User: The target is a transglycosylase SLT domain-containing protein from Paenibacillaceae, possibly just one domain of it.

Target sequence: MPEGLVASIIKAESNYNPNAKSGAGAMGMMQLMPGTAAGLGVKNPYDPAQNINGGTKYISQMYQKYGDYQLALAAYNWGPGNVDKAIKKYGKNWAAISAHAPKETQNYVTKVMKNWG

Starting nanobody: QVQLQESGGGLVQAGESLRLSCAASGGTSNIFFMGWFRQAPGKEREFVASIEVRGGDTYAMDFVKGRFTISRDNSKNTLYLQMNSLKPEDTAVYYCAALVAIEYDETFSFVMYWGQGTQVTVSS

The predicted pose of the binder on its target:
């Protein structure tokens, strides 16, 4: 997983704040939800190394599943279940599904890809 | 493998300033983030501010925002914390930290390295 992509995700998710917590309960630099953190073996999501190692593993799993960075980012933000449903209905590429994703997810993918360069 | 050495701590009066320095050596080209943490007696270590090394983006916690500025001299691999308008509540041991990307075969892992700490004491 490219370091530049990881840095862009961290910027979009938390602006490098290791103590970030969303209203929905996402935690730390890569904004891991409690269930996701638990599944990744992240014991302290507010520890920068643990959170970033977990988040990097998670985006890597999404990339391995979809073979595309934009789809992997959409799955990271929106959930792989939702991306799977969208792919089945509209096709396996971001251009086909993007308009059907939440606006937050559309903005997230655009921001991360832009900052990655 | 990365080694961090803090300096610049000391005893000051409330309202005064200090500048902390952290010299990084060893495998410094793989440093992803650097930051300052602090630990007051009887309390847990708390995050103060960070800088993303490549892009230079910074973050500081609200309790120091506007008073502390993190910066880095890339040519010297030195991290700074400019601490203005110091309060007795800022009294703590200040730790420099570096988050390093360690490459294994086809993967990366991130490891945090810590300095030994420098004491800052702010008297009223």
């Amino acid at each position: 997983m490219p370091e530049g992509l990881v840095a862009s995700i961290i910027k979009a998710e938390s602006n490098y704040n290791p103590n970030a917590k969303s209203g929905a309960g996402a935690m730390g630099m890569m904004q891991l939800m409690p269930g996701t953190a638990a599944g990744l073996g992240v014991k302290n999501p507010y520890d920068p190394a643990q959170n970033i190692n977990g988040g990097t593993k998670y985006i890597s799993q999404m990339y391995q599943k979809y073979g595309d960075y934009q789809l992997a980012l959409a799955a990271y933000n929106w959930g792989p279940g939702n991306v799977d449903k969208a792919i089945k209905k509209y096709g396996k590429n971001w251009a086909a599904i993007s308009a059907h994703a939440p606006k937050e997810t559309q903005n997230y993918v655009t921001k991360v890809m832009k900052n990655w360069g | 493998q990365v080694q961090l050495q803090e300096s610049g701590g000391g005893l000051v009066q409330a309202g005064e300033s200090l500048r902390l320095s952290c010299a990084a050596s060893g495998g410094t080209s793989n440093i992803f983030f650097m930051g300052w943490f602090r630990q007051a007696p009887g309390k847990e270590r708390e995050f103060v501010a960070s800088i993303e090394v490549r892009g230079g983006d910074t973050y500081a916690m609200d309790f120091v925002k506007g008073r502390f500025t993190i910066s880095r001299d890339n040519s010297k691999n030195t991290l700074y914390l400019q601490m203005n308008s110091l309060k007795p509540e800022d009294t703590a041991v200040y730790y420099c930290a570096a988050l390093v990307a360690i490459e294994y075969d086809e993967t990366f892992s991130f490891v945090m390295y810590w300095g030994q700490g420098t004491q800052v004491t702010v008297s009223s």

Where is the site?

Reply: It spans the target's helical stretches from Glu3 to Lys11 and Pro48 to Thr56, plus the loop around Tyr16. Nanobody numbering is sequential along the chain. All structures and binding outcomes here are computed, not measured. The best design so far serves as the template.

User: How should the R54K mutant rank against the template?

Reply: Level with it, as predicted. In CDR2, Arg54 forms a salt bridge with target Glu3, while lysine finds no lasting partner, so that bridge seems dispensable. Arg54 stays.

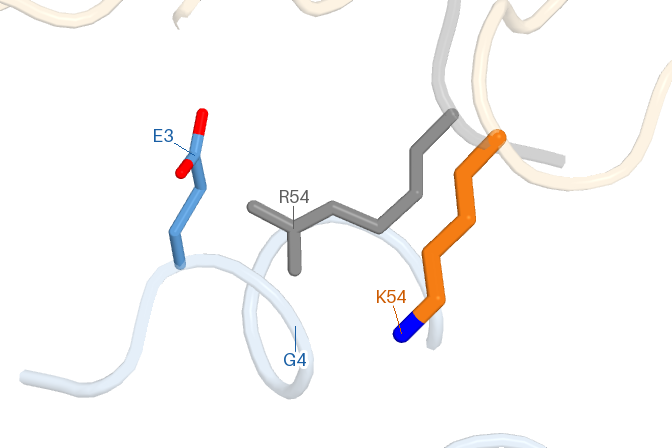
R54K near target Glu3 and Gly4, with the old side chain gray, the new one orange and target residues blue. Each close-up shows one of several predicted models, with close polar atoms joined by dashes; the text counts only contacts that most of the models share.

User: Is S109F with F110W a gain in affinity?

Reply: No, predicted affinity falls, so neither is kept. In CDR3, Phe109 rests on target Asn53, which serine only grazed. Trp110 retains phenylalanine's contacts and hydrogen-bonds to target Thr56. However, binder Phe32 loses target Val6 and Ile10, and binder Ser50 loses its hydrogen bond to the target's Tyr16 backbone. The added bulk may shift the nanobody.

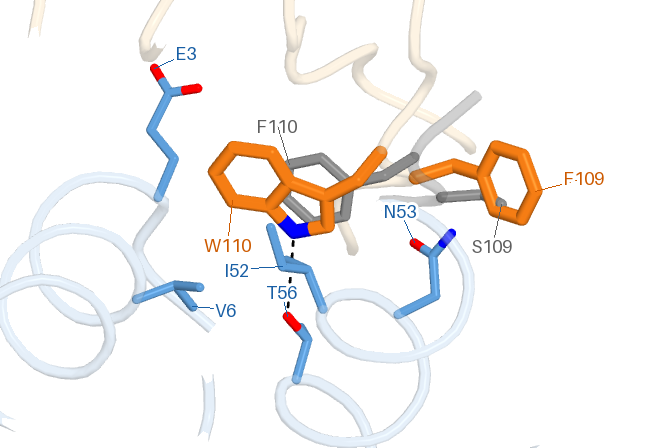
S109F and F110W with target Val6, Ile52, Asn53 and Thr56.

User: Estimate whether S109G with M112F improves, impairs or maintains binding.

Reply: It likely impairs it severely, and the template stays. These CDR3 positions still meet target Asn53 and Pro48, respectively, though binder Leu99 loses target Ala49. Such modest contact changes don't explain so large a drop.

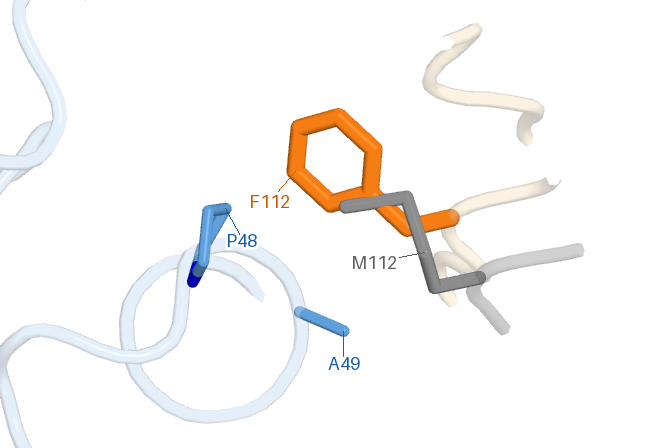
M112F beside target Pro48 and Ala49.

User: Would Y59A bind more weakly or more strongly?

Reply: More weakly, the prediction says. Tyr59 in CDR2 lies against target Asn17 and hydrogen-bonds to it. Alanine still touches Asn17 but has no hydroxyl for that bond, a plausible reason for the loss. Tyr59 stays.

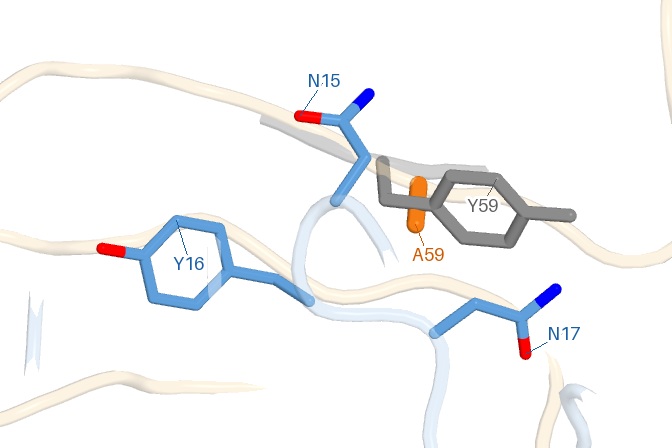
Y59A beside target Asn15, Tyr16 and Asn17.

User: Suppose D57Y were present. Would this be a poorer binder?

Reply: Yes, it is predicted to be, so Asp57 stays. This CDR2 residue sits against target Lys11 and Tyr16. Tyrosine trades the Lys11 salt bridge for a hydrogen bond, and binder Ser50 loses its backbone bond, suggesting that a negative charge fits better.

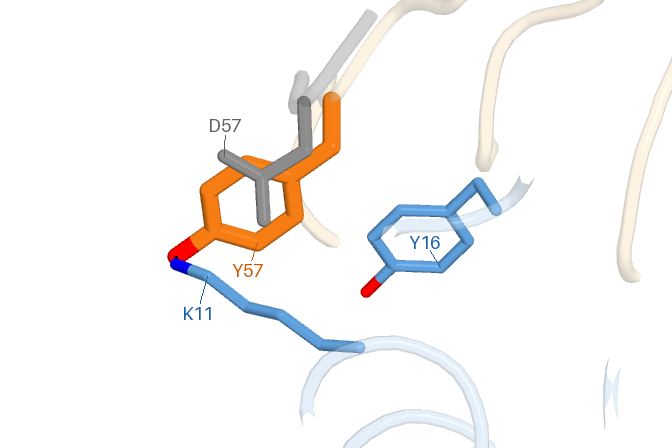
D57Y with target Lys11 and Tyr16.

User: Claim: D57Y with M112L binds about as well as the template. True or false?

Reply: False; predicted binding is worse, and both are dropped. The bridge to target Lys11 is missing again, and Leu112 only brushes target Pro48, where methionine nestled. Since D57Y hurts alone, leucine's share is unclear.

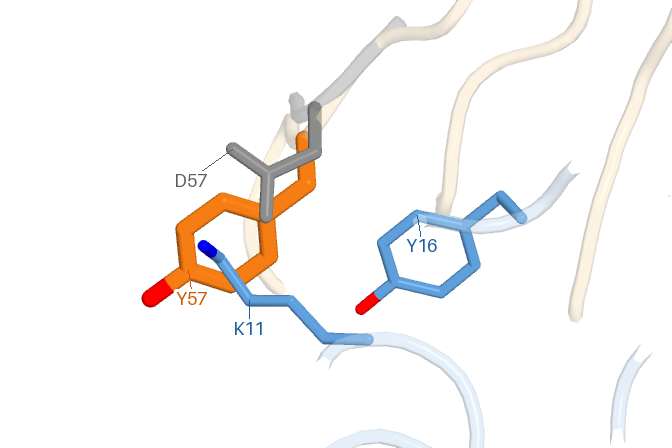
D57Y alongside target Lys11 and Tyr16.

User: Where should G55K rank?

Reply: Above the template in predicted binding, so it becomes the new template. Gly55 in CDR2 has no stable contact, whereas lysine hydrogen-bonds to target Asn115, including its backbone. Its long side chain apparently extends the interface. Binder Glu52 also picks up target Ala7.

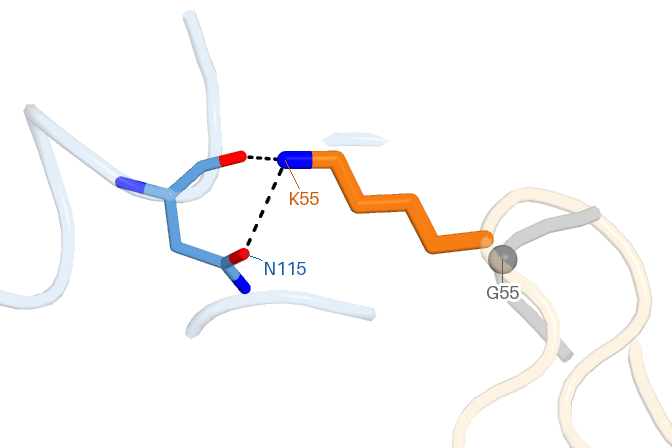
G55K near target Asn115.

User: Does E103R raise affinity?

Reply: No, predicted affinity is about unchanged, so Glu103 stays. Arginine gives this previously unengaged CDR3 position a salt bridge with target Glu3. As with binder Arg54, pairing with that charge seems to add little.

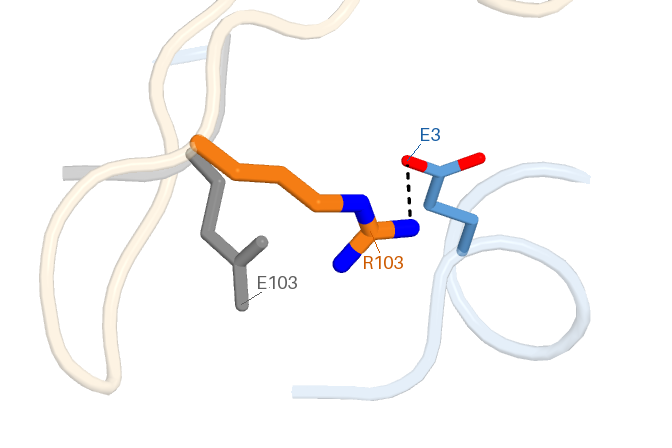
E103R near target Glu3.

User: What is your estimate for Y59T?

Reply: It likely impairs binding and is discarded. Threonine hydrogen-bonds to target Asn15 and still touches Tyr16, but gives up Asn17, and binder Ser50 loses its backbone bond. Together with the alanine mutant, this suggests that tyrosine's reach matters as well as its hydroxyl.

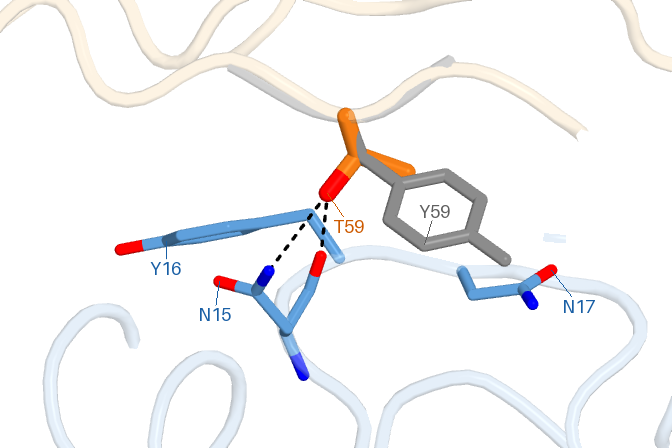
Y59T beside target Asn15, Tyr16 and Asn17.

User: Would L99I with F108L bind more weakly or more strongly?

Reply: More strongly, by prediction, and both join the template. In CDR3, position 99 moves from target Ala49 to Pro48, while Leu108 keeps phenylalanine's contact with target Glu3 and adds Thr56. Binder Ala101 gains target Glu3, and binder Phe110 gains Val6. The loop may fit the helices more snugly, but neither edit can be credited alone.

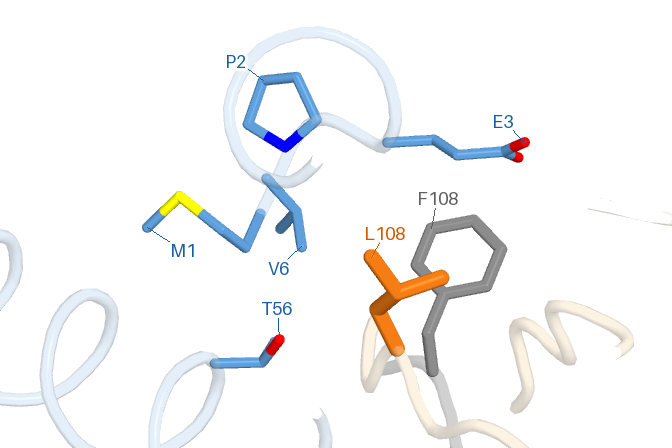
F108L among target Pro2, Glu3, Val6 and Thr56.

User: Suppose F32T and F33W were present. Would binding be poorer?

Reply: Yes, it is expected to be, so neither is kept. In CDR1, Phe32 covers target Glu3, Val6, Ala7 and Ile10, while threonine reaches only Glu3. Trp33 meets target Tyr16 and Met29 as phenylalanine did, but several CDR2 contacts disappear. Uncovering the hydrophobic patch may be costly, though tryptophan's bulk could contribute.

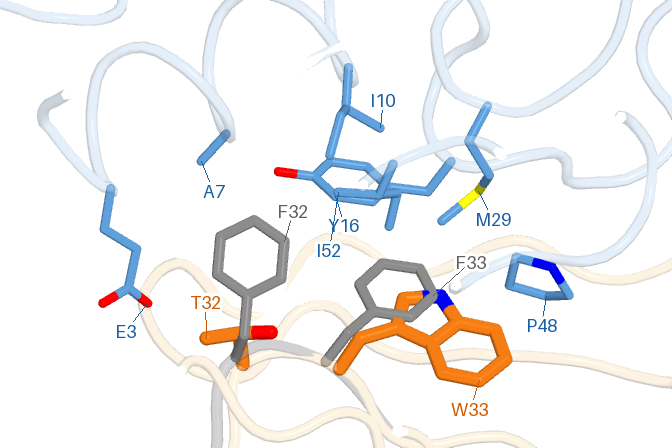
F32T and F33W with target Glu3, Ala7, Ile10, Tyr16 and Met29.

User: Claim: F33L with E52Y binds about as well as the template. True or false?

Reply: False; it is predicted to bind better and becomes the template. Leu33 keeps target Tyr16 but loses Met29, and Tyr52 touches target Ala7 and Tyr16 just as glutamate did. The contacts alone don't explain the gain; the pair may fit better around Tyr16's ring.

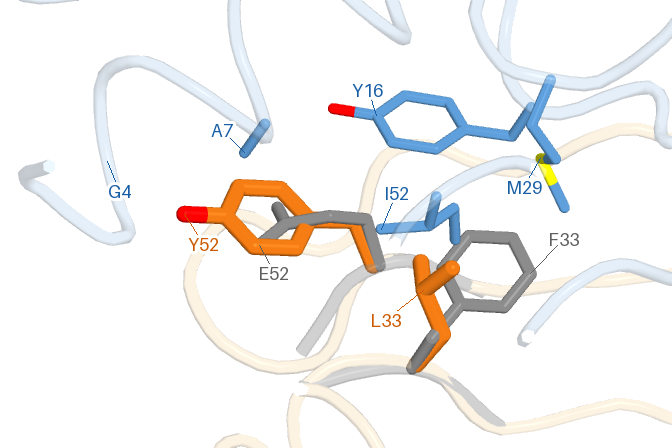
F33L and E52Y with target Ala7, Tyr16 and Met29.

User: How should D57E rank?

Reply: Level in predicted binding, so Asp57 remains. Glutamate preserves the salt bridge to target Lys11 and adds a hydrogen bond to Tyr16. Charge seems to matter more here than length.

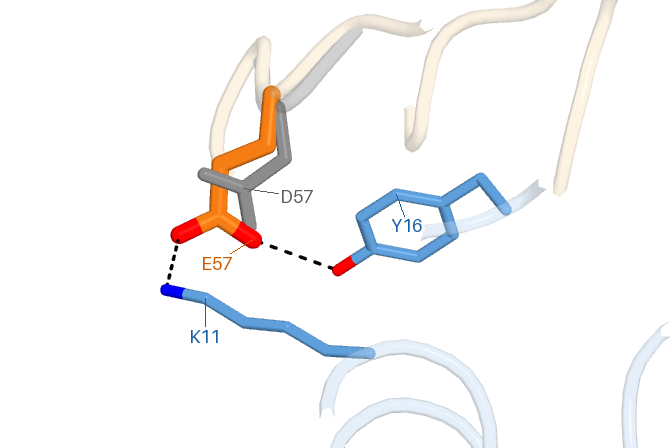
D57E with target Lys11 and Tyr16.

User: Is S50V with R54Y a gain in affinity?

Reply: No, computed affinity holds about steady, and the template stays. Val50 replaces serine's backbone bond with packing against target Tyr16 and Met29, which may compensate. Arg54 by now only skims target Gly4, and tyrosine finds no firm partner. Binder Met112 loses target Pro48, while binder Asp57 gains a hydrogen bond to target Tyr16.

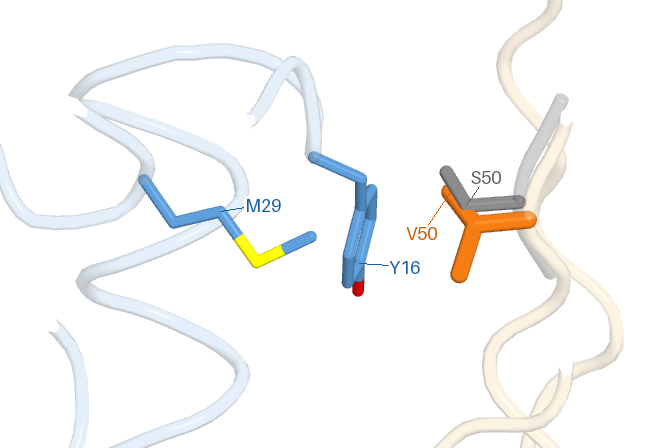
S50V beside target Tyr16 and Met29.

User: Does L33I with Y52E improve, impair or maintain binding?

Reply: It likely maintains it, and neither is adopted. Ile33 contacts target Tyr16 as leucine did, while Glu52 keeps Tyr16 but loses Ala7. Tyr52 thus looks inessential, hinting that a smaller aliphatic residue at 33 helps, though no mutant isolates that.

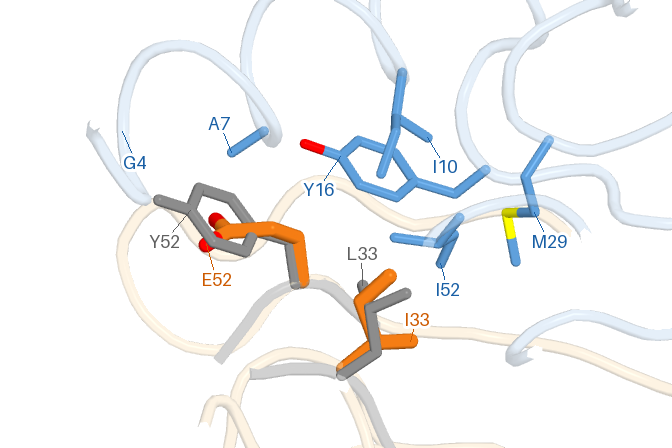
L33I and Y52E with target Ala7, Ile10, Tyr16 and Met29.

User: Which design is best overall?

Reply: The one carrying F33L, E52Y, G55K, L99I and F108L. It is predicted to bind far better than the start, with a confidently modelled interface.

Final sequence: QVQLQESGGGLVQAGESLRLSCAASGGTSNIFLMGWFRQAPGKEREFVASIYVRKGDTYAMDFVKGRFTISRDNSKNTLYLQMNSLKPEDTAVYYCAAIVAIEYDETLSFVMYWGQGTQVTVSS

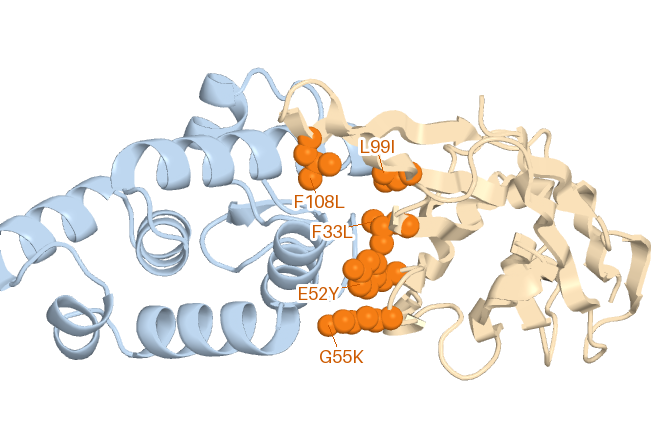
The final complex, with the target pale blue, the binder pale orange and side chains that differ from the start as orange spheres.

User: What does this target want from a binder?

Reply: The predictions favor hydrophobic cover for its helices: binder Phe32 over target Val6, Ala7 and Ile10, binder Phe110 against target Ile52 and Asn53, and the binder's Ile99, Leu108 and Met112 alongside. They also favor an acid at binder position 57 for target Lys11, tyrosine at 59 for target Asn17, and lysine at 55 for target Asn115. Beside target Tyr16, binder position 33 appears suited to leucine or isoleucine, with 50 and 52 more permissive.

Salt bridges to target Glu3 bring no clear predicted benefit. Avoid shrinking binder Tyr59 or putting tyrosine at 57, and be wary of shrinking Phe32, enlarging 109 and 110 together, or especially combining Gly109 with Phe112, although those warnings rest on paired edits.